The site on LptC, the periplasmic protein of the lipopolysaccharide export ABC transporter from a Cloacimonadota bacterium, posed a mixed chemical problem. A binder had to satisfy the backbone hydrogen bonds of a strand edge while covering greasy side chains set among charged ones. Every structure and binding effect here is a computed estimate, presumably sensible but never measured.

Target sequence: MKKVFLLILLLFSIIYCQRDQESKKKDEITLAPREGAEQFVLVDTKGNKKNWVLKAERANNYDDSIKIYDVIVEFYDSKGIYNSTLTSDSGVVYSVSGDMSATGHVKVTSKDSTILKTDYLDWNNKRKKIVTEDFVEITKKHSIITGKGMESDPNLEHIEIKKDFHAISRDIKED

Starting minibinder: MNIYRRLTLTVGDLVLRNEIAVDEDGNVFMRILDEDGRELEPWRRLSSSDVERAVREAFAIFLRYFFRLYENDRQ

The 75-residue binder began with its first strand paired along the target's V41 to G47 and its helix lying across the neighbouring surface.

## Round 1: position 5

R5->A made the modelled interaction much weaker. The strand's arginine had formed a salt bridge with target D44 and rested against K46. Alanine offers neither charge nor reach, which probably explains why no reliable binding arrangement emerged.

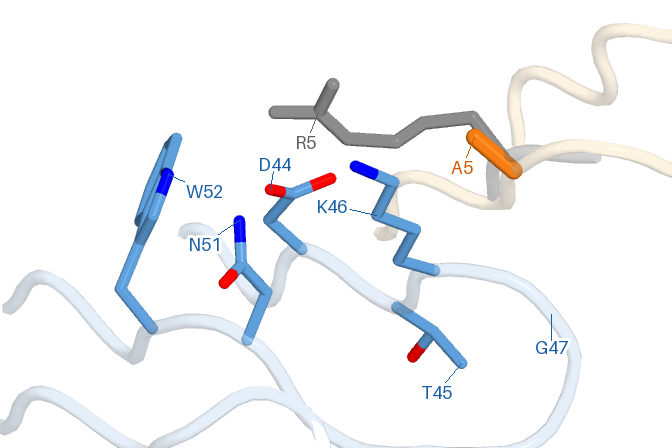
R5->A on the earlier pose near target D44 and K46, with the old side chain gray, the new one orange and target residues blue. In every panel, a dashed line is a polar contact in that particular model; only those that persist from model to model count as bonds in the text.

## Round 2: strand and helix

With T8->L/L9->V/V11->G/Y70->R, the modelled interaction weakened sharply and the binder's placement became uncertain. L9 and V11 had both covered target F40, while T8 paired with V43 and Y70 touched E38. Smaller side chains may have left F40 uncovered, but no single change could be blamed.

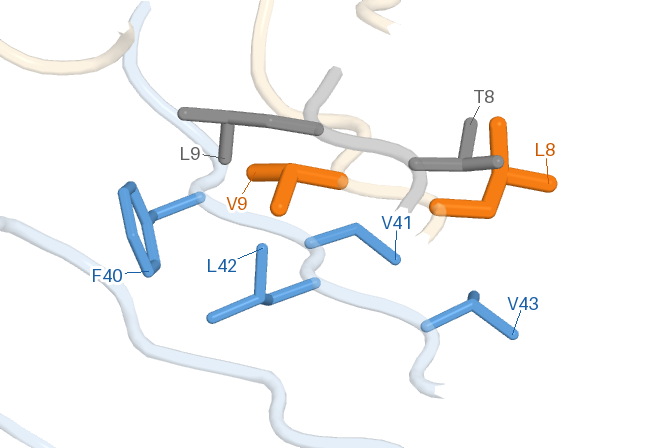
L9->V and T8->L on the earlier pose, beside target F40, V41, L42 and V43.

## Round 3: position 6

R6->T strengthened the modelled interaction and entered the parent sequence. The backbone hydrogen bond to target T45 persisted, and a shift in pose brought binder F67 against target I66. Threonine's preference for strands may have helped.

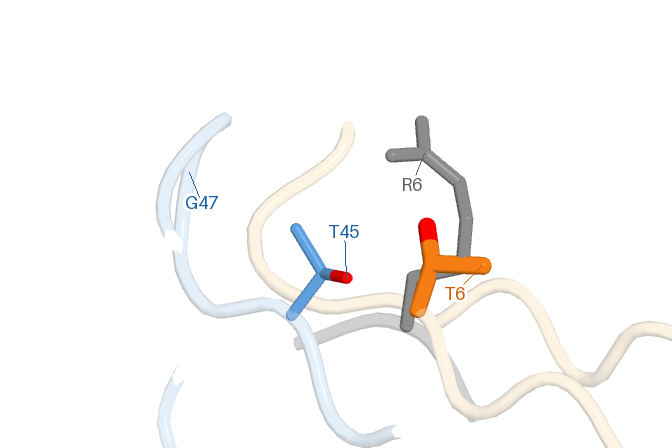
R6->T beside target T45 and G47.

## Round 4: positions 6 to 8 and 67

T6->R/L7->S/T8->I/F67->L left the modelled interaction far weaker, with no dependable pose. Besides undoing the previous change, it trimmed L7, which had lain against target D44, and F67, which had touched F40, N61 and I66. Lost packing was a plausible cause.

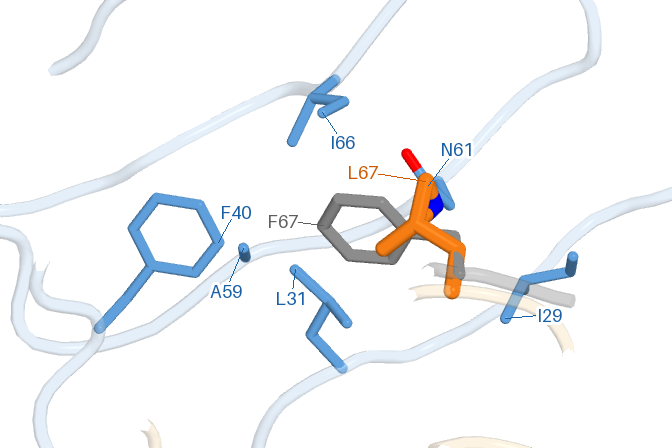
F67->L with target F40, N61 and I66.

## Round 5: position 11 and the helix

The modelled interaction grew stronger with V11->A/F59->R/L63->Y/Y65->F, and all four were carried forward. F59 had lacked a lasting contact in the parent, whereas R59 formed a salt bridge with target D44. Y63 kept the leucine's contact with target I66 and added S95. As the pose shifted, binder R56 settled against target V96. A11 only grazed the target and F65 made no regular contact, so the new arginine and tyrosine were the likeliest contributors, though neither was tested alone.

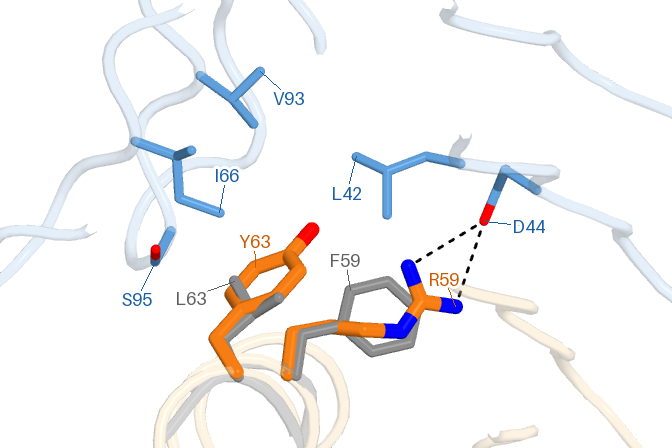
L63->Y and F59->R near target D44, I66 and S95, with the old binder laid onto the new pose.

## Round 6: position 5

R5->I weakened the modelled interaction greatly. The salt bridge to target D44 and the packing on K46 disappeared, and in the shifted pose isoleucine merely brushed D44 and T45. Hydrophobic bulk apparently could not replace the charge.

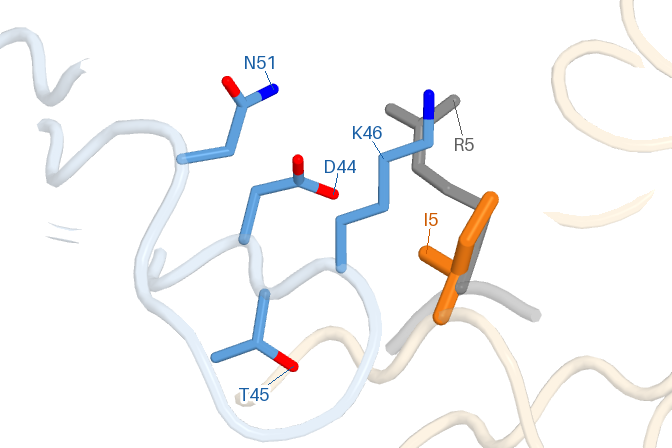
R5->I near target D44, T45 and K46.

## Round 7: position 67

On its own, F67->L gave a weaker modelled interaction. The helix's phenylalanine had spanned target F40, N61 and I66, but leucine reached only N61 and the pose moved. The broad ring seemed necessary to bridge that patch.

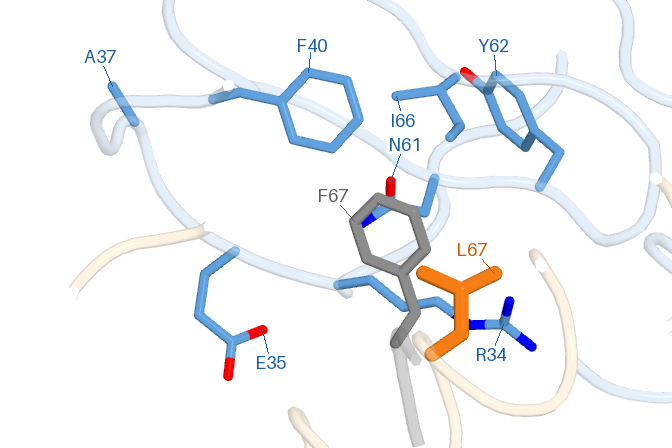
F67->L among target F40, N61 and I66.

## Round 8: position 60

A60->P produced a stronger modelled interaction and joined the parent sequence. Alanine had made no consistent contact, while proline packed against target S95 and V96. Binder R59 traded its salt bridge with target D44 for packing on S95 and a hydrogen bond to V96's backbone. Binder R5 lost its packing on target K46 and came near the like-charged K128. Proline usually strains a helix, but its fit against this loop presumably outweighed the costs.

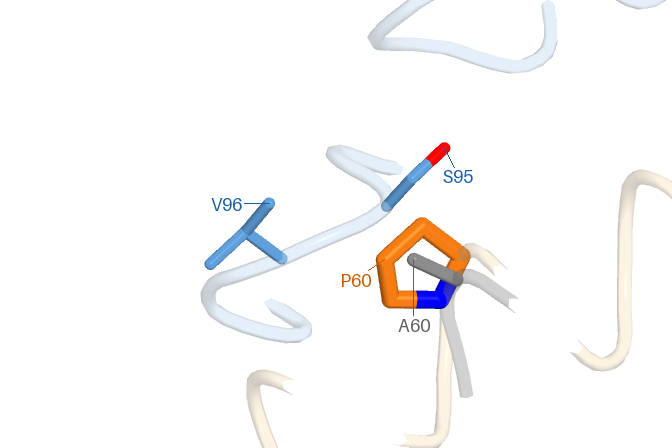
A60->P beside target S95 and V96.

## Round 9: position 59

After R59->F, the modelled interaction was much weaker. Arginine had packed on target S95 and G98 and hydrogen-bonded to the backbone of V96 and S97. Phenylalanine, which cannot donate such bonds, held no stable contact, and binder P60 also lost target V96.

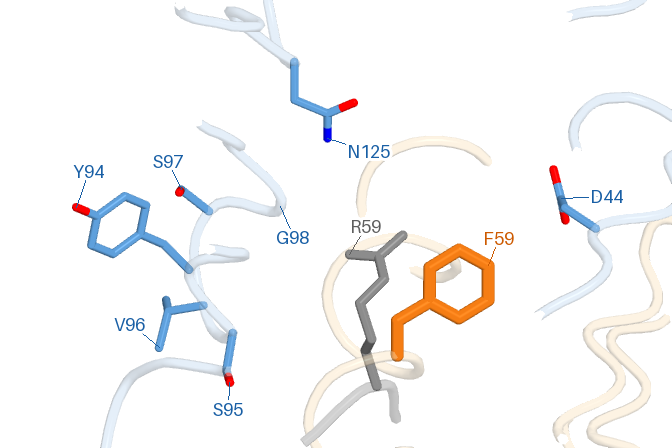
R59->F near target S95, V96, S97 and G98.

## Round 10: strand and position 59

R5->H/L9->F/T10->F/R59->Q cost the modelled interaction much of its strength. H5 kept a hydrogen bond to target D44 but not the salt bridge, Q59 scarcely reached S95 and G98, and binder G12 lost its backbone bond to E38. F9 still covered target F40 and L42, F10 added packing on V41 and V43, and binder E52 gained a salt bridge with K46. Those gains did not compensate, perhaps because both arginines were gone.

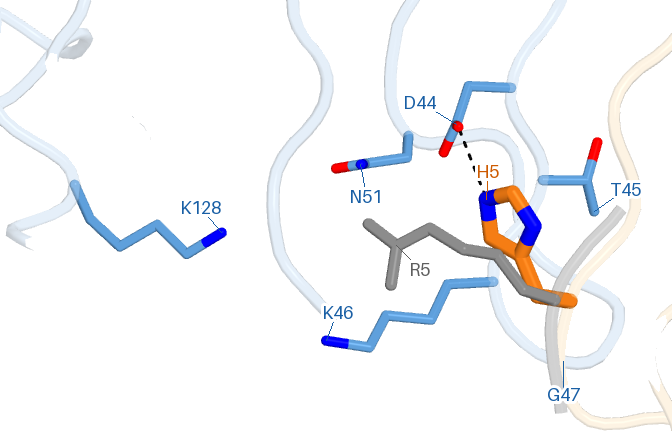
R5->H near target D44, K46 and K128.

## Round 11: position 9

L9->E drastically weakened the modelled interaction, leaving no trustworthy pose. The strand's leucine had sat on target F40 and L42, where a carboxylate would probably shed water without finding a partner.

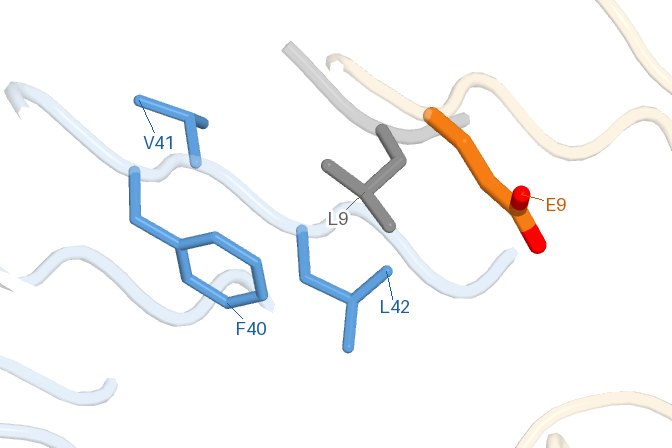
L9->E on the earlier pose, beside target F40 and L42.

## Round 12: position 71

With E71->Q, the modelled interaction stayed about the same, and the parent sequence was retained. Glutamate had made no persistent contact from the helix, while glutamine touched target R34 and hydrogen-bonded to its backbone. This peripheral contact apparently added little.

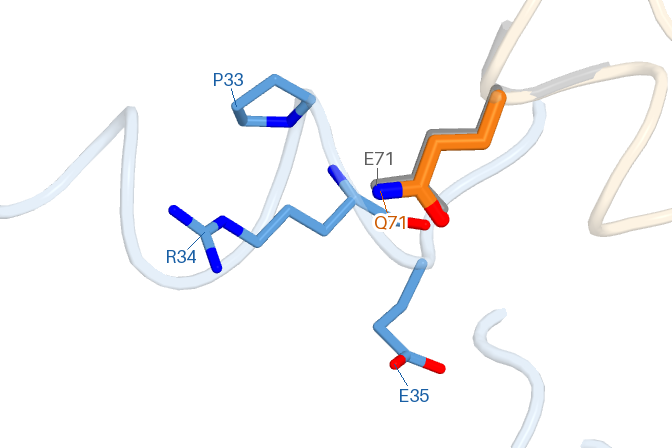
Target P33, R34 and E35 beside E71->Q.

## Round 13: position 63

Y63->E resulted in a far weaker modelled interaction. Tyrosine had covered target L42, I66 and S95, but glutamate kept no contact and the binder adopted another pose. As at position 9, an acid seemed ill suited to a largely nonpolar surface.

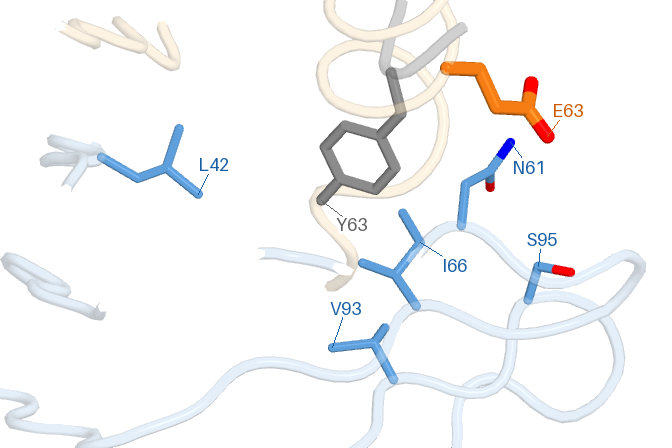
Y63->E with target L42, I66 and S95.

## Round 14: position 64

The modelled interaction weakened severely with R64->Y. The helix's arginine had only skimmed target D63, and tyrosine found no regular partner in a different pose. So faint an original contact did not explain the size of the loss.

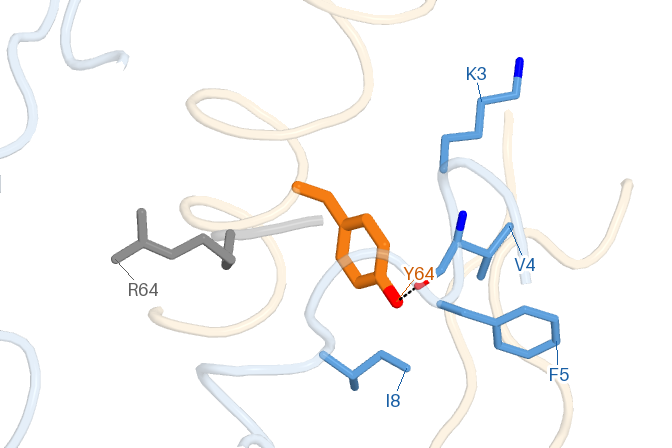
R64->Y near target K3, V4, F5 and I8, with the old binder laid onto the new pose.

## Round 15: position 56

R56->Y also made the modelled interaction much weaker. Arginine had packed on target V96, whereas tyrosine only grazed that loop and N125. The pose shifted, and although binder Y4 gained a hydrogen bond to target K46, G12 and R59 lost theirs to E38 and V96. The rigid ring may have fitted less well than a flexible chain.

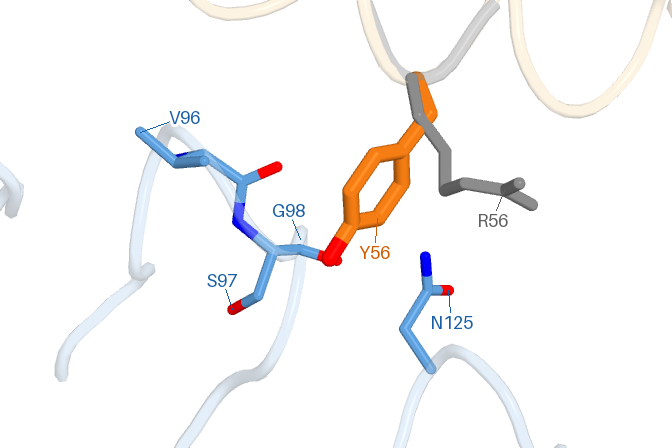
R56->Y near target V96, S97, G98 and N125, with the old binder laid onto the new pose.

## Round 16: position 9 and the helix

L9->I/R56->N/Y63->K/F67->L gave a far weaker modelled interaction and no credible pose. The replaced residues had together covered target F40, L42, I66 and V96, among others. F67->L had already hurt alone, but the other changes' shares could not be separated.

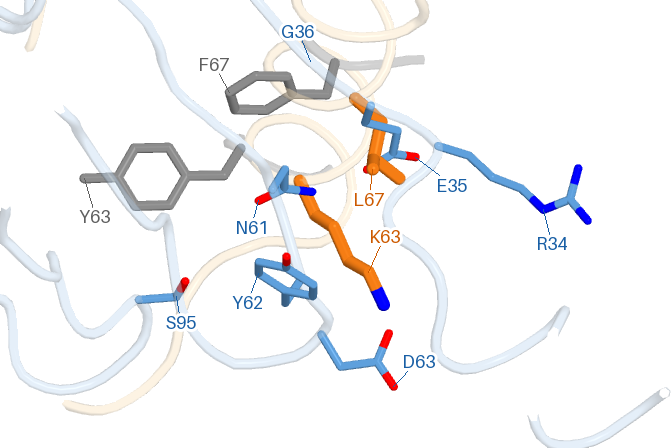
Y63->K and F67->L on the earlier pose, near target N61, D63 and S95.

## Round 17: position 10

T10->R weakened the modelled interaction substantially. Its backbone bond to target V41 survived, but the pose shifted, binder G12 lost its bond to E38, and R59 stopped packing on S95. Losing a strand-favoring threonine may have loosened the pairing, the reverse of round 3.

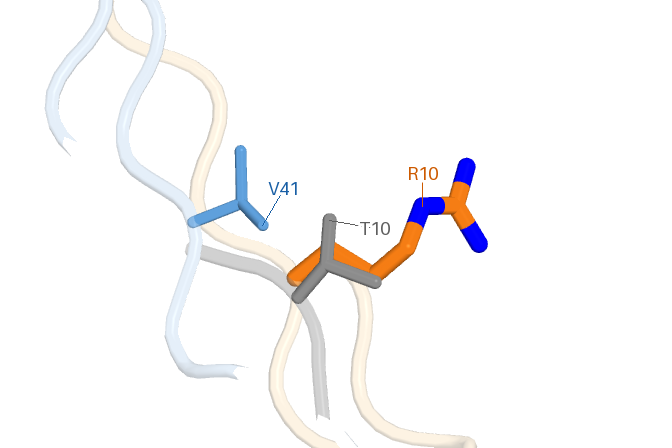
T10->R beside target V41, with the old binder laid onto the new pose.

## What the predictions favor

The best design was the parent sequence from round 8, carrying R6->T/V11->A/F59->R/A60->P/L63->Y/Y65->F. Its modelled interaction was far stronger than the starting design's, and its interface was confidently predicted.

Final sequence: MNIYRTLTLTAGDLVLRNEIAVDEDGNVFMRILDEDGRELEPWRRLSSSDVERAVREARPIFYRFFFRLYENDRQ

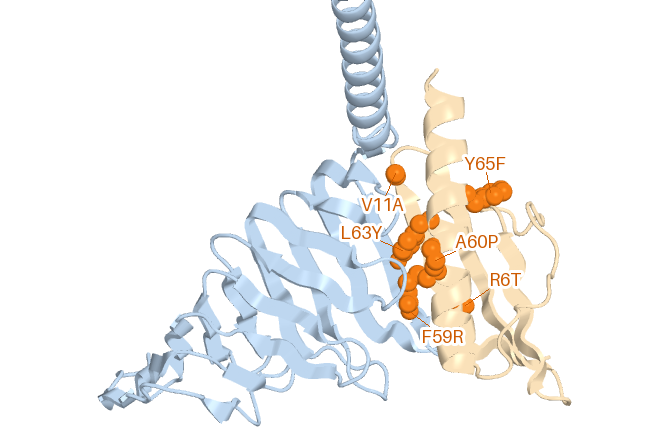
The final complex, with the target pale blue, the binder pale orange and side chains that differ from the start as orange spheres.

The predictions favored continuous backbone pairing from binder positions 4, 6, 8, 10 and 12 to target G47, T45, V43, V41 and E38, with threonine preferred over arginine at 6 and 10. Binder R5 supplied a positive partner for target D44, despite nearby lysines.

The target's F40, L42 and I66 patch was best covered by leucine at binder position 9 and aromatic rings at 63 and 67. Its S95 to G98 stretch suited packing from binder R56 and P60, plus R59's hydrogen bonds to the backbone.

The changes to avoid, in these models, were acids at 9 or 63, a smaller side chain at 67, neutral replacements at 5, and aromatics in place of the arginines at 56, 59 or 64.